# Mutating a minibinder against a Schlafen AlbA-2 protein

The starting design was a helical, 74-residue minibinder that laid its first two helices against a Schlafen AlbA-2 domain-containing protein from Cytophagales. All structures and binding outcomes here were computed, so experiments might tell a different story.

Target sequence: MLSAKKDSEYISLLIMQPEGETLDFKQNISNSEKIAKTLVAFANTSGGKIVIGVSDRKEIIGIDEHEEVFMIERASEKYCQPPVPIYFELYLHENYNYDTEMTEEKYILVVNVPKSSQKHFLLNKKGDLTSYIRIDDRSIPE

Starting binder: MSRERAFELFVDAAEELLGLDPDSGFVKAIHEYREERARRGELVRSATFEERAEILREEAGPDAEAVIEEVRRQ

Here is the predicted structure of the unmutated complex.
């Protein structure tokens, strides 16, 4: 079980950056095979982070830690060959809502993907292997 | 059955038993439930087994019952 950290400065610094070779933002993970492309691409290129719980507009939406961890681990174990090593960090974001006069608590999951010394491939549902690399903000087959 | 275990079982069962893409509207509807609660300032958390069963019935209709029964057996 992950322990949540409070580090508003770090989260703000991440969110202020555009997506790029080492950084990707997701509101949630709805497709394990799709996100496996990015896991493979980061592992094959320079490593990177996937920040989950942030909308396309850079709003902190929050996530359920268990569900997102499950989807990412599933992506690595089921759709990556060899599986991509990953490390998770959980952050708690607190925001005071002046309209409700209550503090809102939202969790953000940071998925760390170190650069790998091995070449990784996406294993699709048909059994085909495809390598991916990260170019700019995109995970591209090679 | 815990909320966490129910999520895991529904994702796998939908893919294996119904041929549903677990990353389709069914999984997105479950995530939308969580996002709607977060937008209201409530704590984000997983849906219960019964909540997920109802979502699946809405998405897959009668084919959902095979998945629901398989998950219930777990």
């Amino acid at each position: 079980m992950l322990s949540a950290k409070k580090d508003s400065e770090y989260i703000s610094l991440l969110i202020m950056q555009p997506e790029g070779e080492t950084l990707d933002f997701k509101q949630n993970i709805s497709n394990s095979e799709k996100i496996a492309k990015t896991l493979v691409a980061f592992a094959n290129t320079s490593g990177g982070k996937i920040v989950i719980g942030v909308s396309d507009r850079k709003e902190i939406i929050g996530i359920d830690e268990h569900e997102e961890v499950f989807m990412i681990e599933r992506a690595s174990e089921k759709y990556c060959q060899p599986p991509v090593p990953i490390y998770f960090e959980l952050y708690l974001h607190e925001n005071y809502n002046y309209d409700t006069e209550m503090t809102e608590e939202k969790y953000i999951l940071v998925v760390n993907v170190p650069k790998s010394s091995q070449k990784h491939f996406l294993l699709n549902k048909k059994g085909d292997l495809t390598s991916y690399i990260r170019i700019d903000d995109r995970s591209i087959p090679e | 059955m815990s909320r966490e275990r129910a999520f895991e079982l529904f994702v796998d069962a939908a893919e294996e038993l119904l041929g549903l893409d677990p990353d389709s509207g069914f999984v997105k509807a479950i995530h939308e439930y969580r996002e709607e609660r977060a937008r209201r300032g409530e704590l984000v958390r997983s849906a219960t087994f019964e909540e997920r069963a109802e979502i699946l019935r809405e998405e897959a209709g009668p084919d959902a019952e095979a998945v629901i029964e398989e998950v219930r057996r777990q």

On binder helix 1, Phe7 and Val11 covered a patch around target Phe70, Glu4 and Glu8 hydrogen-bonded to target His66, and Glu15 formed salt bridges with target Arg74 and Lys78. On helix 2, His31 and Glu35 reached the target loop around Asn28. The binder's Arg34, Ser46 and Arg52 faced an acidic target cluster of Asp64, Glu67 and Glu68.

Each mutant was compared with the incumbent, the best design up to that point.

## F7Y, D23R and V27T

With these mutations, predicted binding went down, and the incumbent stayed. Binder Phe7 had rested against target Glu67, Phe70 and Met71, Asp23 had hydrogen-bonded to the backbone of target Ser32, and Val27 had grazed target Ser30. The mutant could not be placed reliably. Burying a tyrosine hydroxyl may have been costly, but no mutation was tested alone.

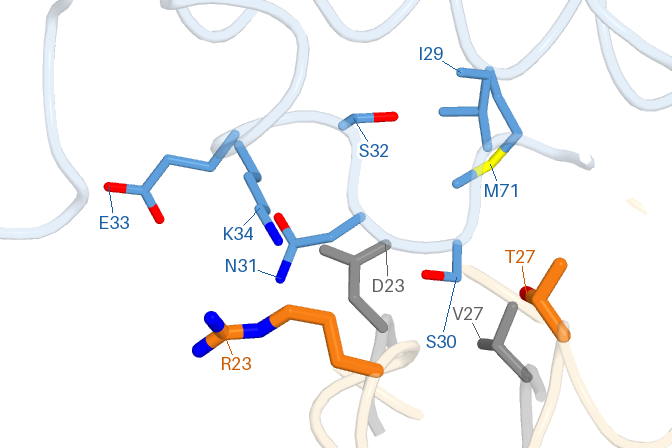
D23R and V27T near target Ser30, Asn31 and Ser32, with old side chains gray, new ones orange and target residues blue. The close-ups each come from a single predicted structure, whose polar contacts are dashed; the text goes by what most predictions agree on, which may be fewer bonds.

## E4D, L43S and S46T

The sequence containing these mutations was predicted to bind more tightly and became the incumbent. Binder Thr46 kept the hydrogen bond to target Asp64 and added packing, plausibly through its extra methyl group, while losing the bond to target Glu67. Asp4 still touched target His66 without hydrogen-bonding, and Ser43 made no lasting contact. A new salt bridge between binder Asp21 and target Arg74 may also have contributed.

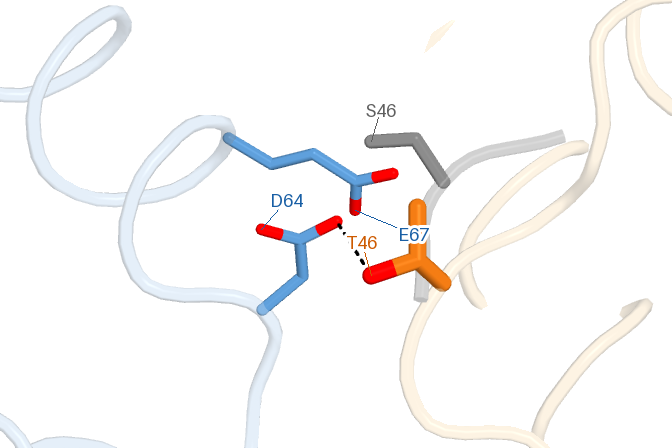
S46T beside target Asp64 and Glu67.

## R3K and E35K

This pair seemed to hurt predicted binding and was dropped. Binder Arg3 had engaged target Glu65 and His66, while Glu35 had hydrogen-bonded to target Gln27 and Asn28. No dependable pose emerged. Lysine lacks arginine's broad hydrogen-bonding head and cannot accept bonds as glutamate does, so either change could have mattered.

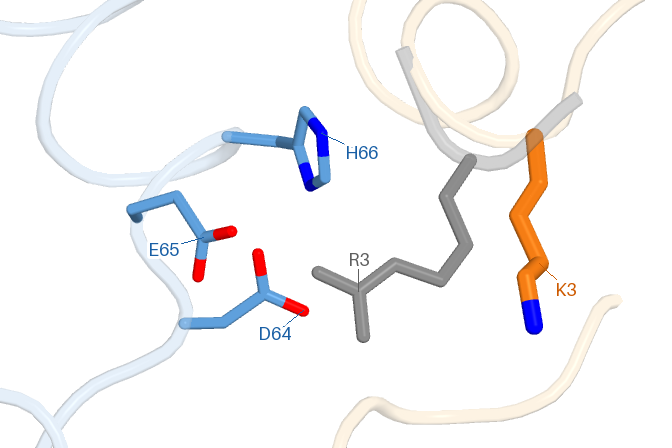
R3K beside target Glu65 and His66.

## L20P

Compared with the incumbent, L20P was predicted to enhance affinity, and it was kept. Binder Leu20 had made no stable contact, whereas the Pro20 backbone hydrogen-bonded to target Lys125. Proline restricts backbone motion and may have steadied this loop. Nearby, target Arg74 exchanged its contacts with binder Asp21 and Pro22 for packing against Val11.

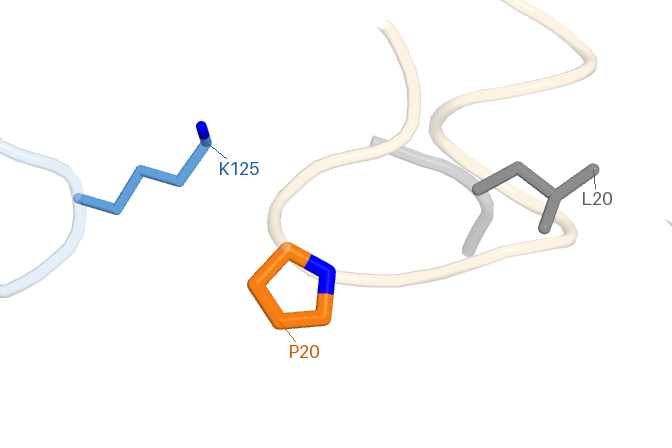
L20P near target Lys125, with the old binder overlaid on the new pose.

## D4E and E8R

This pair amounted to a large downgrade in predicted binding and was discarded. Binder position 4 traded one like-charged neighbor, target Glu67, for another, Glu73. Arg8 lay against target Phe70 as Glu8 had, but with the opposite charge, and binder Ser2 lost its backbone bond to target His66. This comparison alone could not apportion the loss.

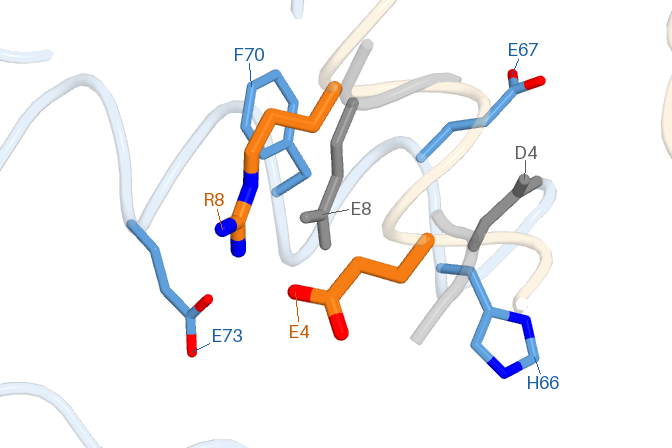
D4E and E8R among target His66, Glu67, Phe70 and Glu73.

## D4E and P22V

With these two mutations, modelled binding went up, and both were carried forward. Binder Glu4 regained packing and a backbone hydrogen bond with target His66, where Asp4 had sat close to the negative target Glu67. Neither residue at position 22 held a steady contact, though removing proline may have adjusted helix 2, whose Ser24 now bonded to the backbone of target Ser30.

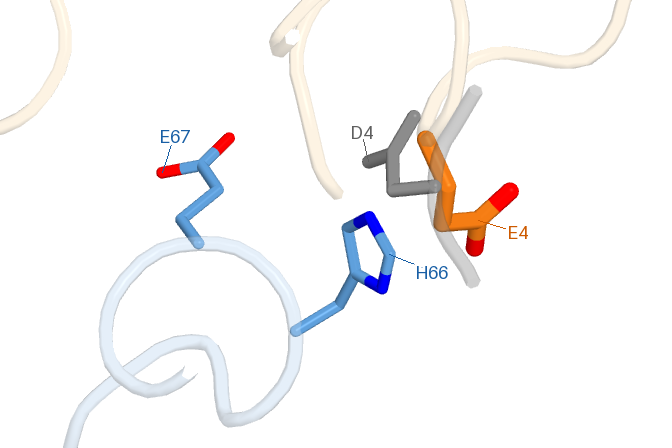
D4E beside target His66 and Glu67.

## E8R

The sequence containing E8R alone was predicted to bind far more loosely and was rejected. Binder Arg8 kept the contact with target Phe70 but lost the hydrogen bond to target His66. The earlier E8R mutant had no such bond to lose, so charge reversal, perhaps unfavorable near target Arg74, seemed a likelier shared cause.

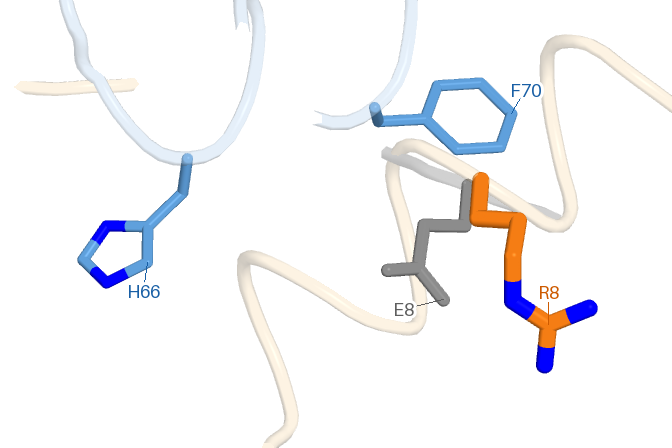
E8R beside target His66 and Phe70.

## F7K and S24Y

These mutations appeared to hurt predicted binding greatly, leaving the incumbent unchanged. No trustworthy pose was found. Lysine at binder position 7 would put a charge where an aromatic ring had covered target Phe70 and Met71. Tyr24 also replaced a small serine fitted against target Ser30 and Asn31, so crowding was another possibility.

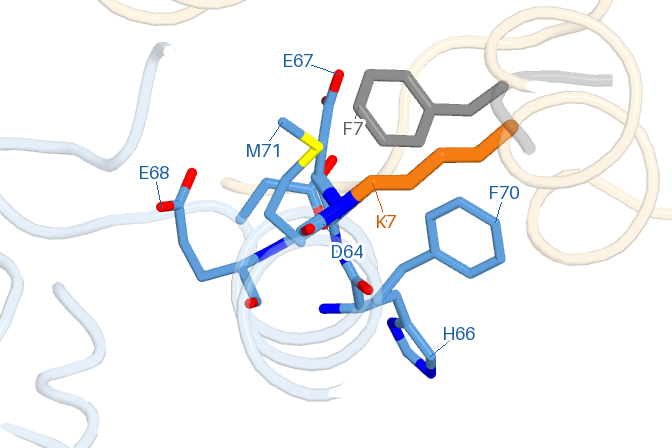
F7K among target Glu67, Phe70 and Met71.

## D23P and A38R

Relative to the incumbent, this pair was predicted to enhance affinity and was adopted. Binder Arg38 reached target Ile61, which the short alanine had not. Pro23 gave up the salt bridge that Asp23 had by then formed with target Arg74. Meanwhile, binder Val11 regained packing against that arginine, and His31 bonded to target Ser30. Together these gains may have outweighed the lost polar contacts.

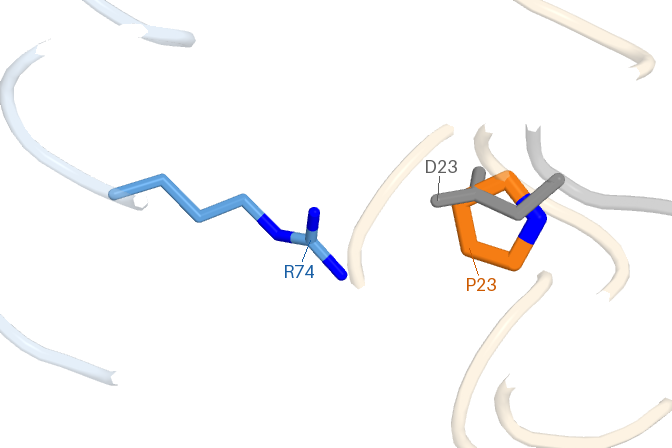
D23P near target Arg74.

## D12L, E35N and T46N

This set was a predicted downgrade to binding and was not kept. Binder Leu12 gained packing against target Phe70, Asn35 remained marginal, and Asn46 preserved the bond to target Asp64. These local contacts did not explain the decline, although binder His31 lost its bond to target Ser30.

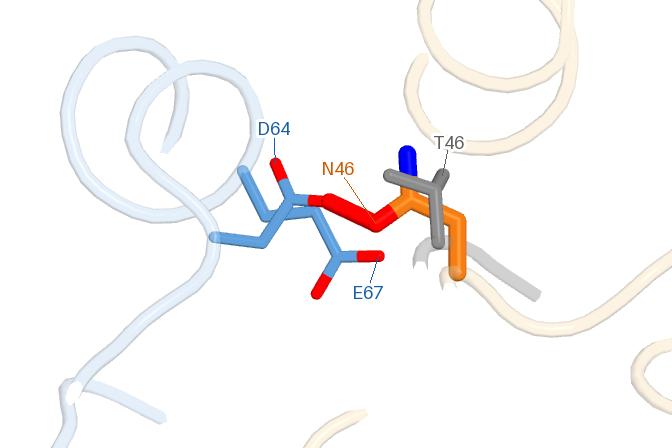
T46N beside target Asp64 and Glu67.

## E15D, D21T and E35N

When these mutations were made, computed binding fell sharply, and the incumbent stood. Binder Asp15 still paired with target Arg74 and Lys78, and Asn35 changed little. Thr21, being neutral, lost the salt bridge from Asp21 to target Lys125, and His31 again released target Ser30. Those losses may have counted for more than the salt bridges gained elsewhere.

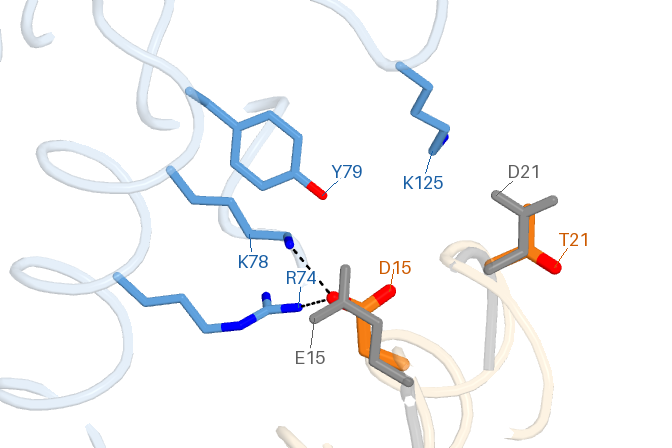
E15D and D21T near target Arg74, Lys78 and Lys125.

## D12A, K28Y and R34N

This sequence was modelled as binding much more loosely and was set aside. Binder Arg34 had lain against target Asp64, whereas the shorter, neutral Asn34 only brushed target Glu67. Positions 12 and 28 stayed peripheral. Removing a positive charge beside the acidic cluster was a plausible cause, though binder Val11, Asp21 and His31 also lost contacts.

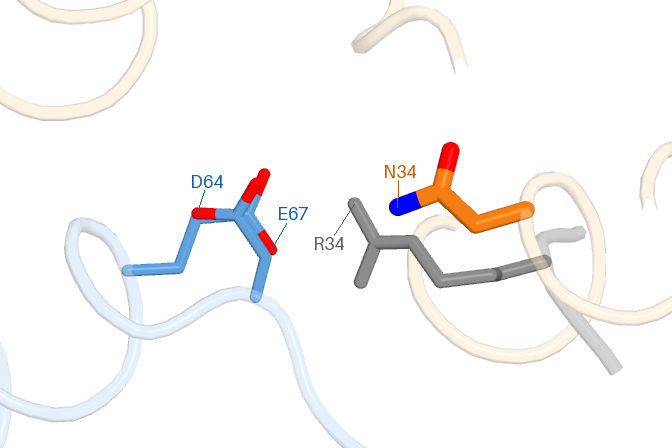
R34N near target Asp64 and Glu67.

## F7K, D12Q and E15Q

These changes seemed to damage predicted binding severely and were dropped. The mutant had no reliable placement. Binder Asp12 had contributed little contact, but Phe7 had covered the hydrophobic patch, and neutral glutamine could not reproduce the Glu15 salt bridges to target Arg74 and Lys78. Both F7K mutants fared poorly, although neither isolated it.

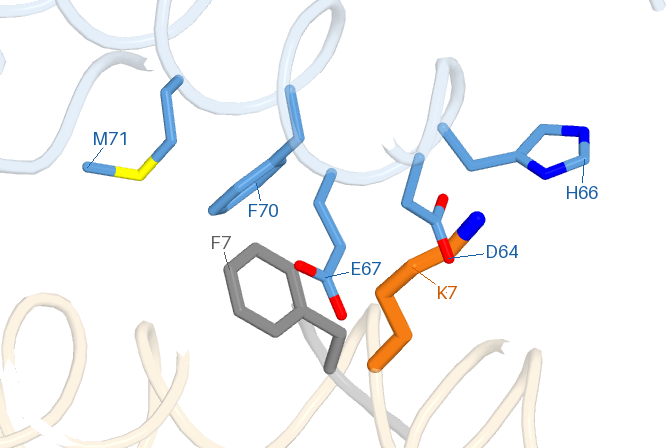
F7K near target Phe70 and Met71, with the mutant overlaid on the earlier design's pose.

## V11S, D12P and I30Y

Against the incumbent, this set was predicted to reduce affinity greatly and was rejected. Its pose was uncertain. Serine would shrink the nonpolar surface that binder Val11 offered target Phe70 and Arg74, proline could disrupt helix 1, and tyrosine might crowd position 30, which had only skimmed target Glu67.

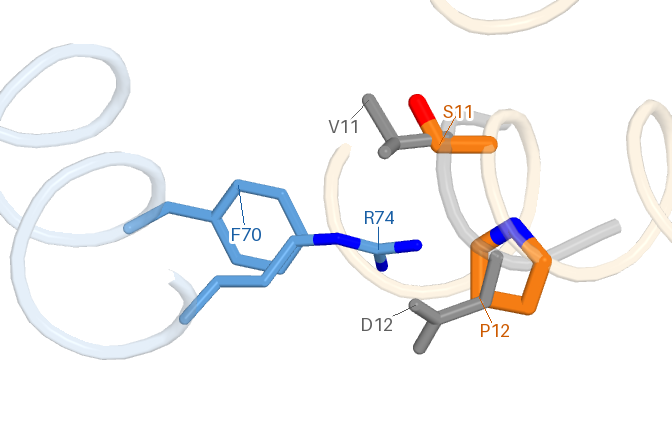
V11S and D12P beside target Phe70 and Arg74.

## S24E, A60G and V71L

This combination was a downgrade in modelled binding, so the incumbent remained. Binder Ser24 had touched target Asn31, but in a shifted pose Glu24 formed salt bridges with target Arg74 and Lys78. Binder Phe7, Glu8 and Val11 each lost packing, suggesting that the new bridges came at the expense of helix 1. Positions 60 and 71 made no lasting target contact, though glycine can weaken a helix.

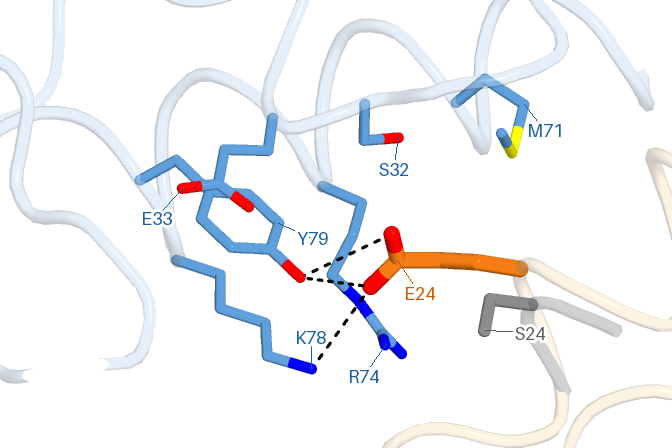
S24E near target Arg74, Lys78 and Tyr79, with the old binder overlaid on the new pose.

## G41L and T46K

With this pair, predicted binding dropped steeply, and neither mutation was kept. Binder Gly41 had grazed target Thr100, and Thr46 had hydrogen-bonded to target Asp64. No convincing pose resulted. Leucine may have strained the loop, or lysine may have been too long despite its complementary charge.

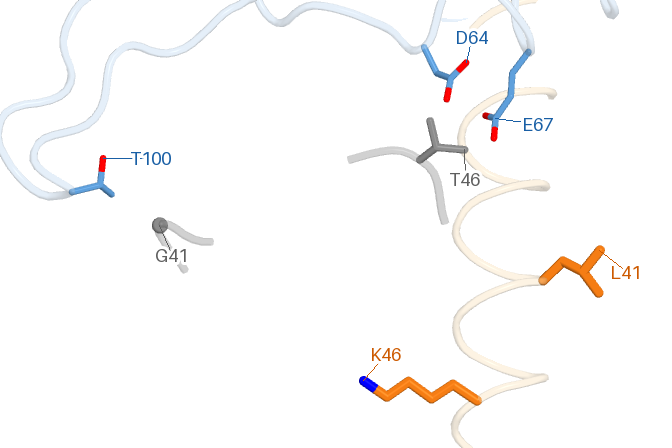
T46K and G41L near target Asp64, Glu67 and Thr100, with the mutant overlaid on the earlier design's pose.

## What this target wants from a binder

The best design overall: MSRERAFELFVDAAEELLGPDVPSGFVKAIHEYREERRRRGESVRTATFEERAEILREEAGPDAEAVIEEVRRQ

It carried L20P, P22V, D23P, A38R, L43S and S46T, with position 4 restored to glutamate. Its predicted binding was far better than the starting design's, and its interface was modelled with confidence.

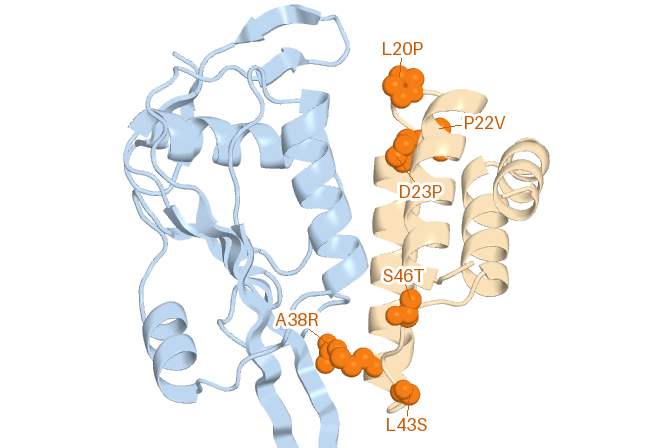
The whole final complex, with the target pale blue, the binder pale orange and side chains differing from the start as orange spheres.

The predictions favored nonpolar Phe7 and Val11 over the target's Phe70 patch, flanked by glutamates at binder positions 4, 8 and 15, the last pairing with target Arg74 and Lys78. Binder Pro20 and Asp21 held target Lys125, His31 hydrogen-bonded to the target's Asn28 loop, and the long Arg38 reached target Ile61. The acidic cluster suited binder Arg34, Arg52 and a small hydroxyl side chain at position 46.

Only the benefit of Pro20 and the cost of Arg8 were isolated. More tentatively, the predictions disfavored charge at binder position 7, proline within helix 1, shortening Arg34, bulky residues at positions 41 and 46, and new salt bridges that displaced the central packing.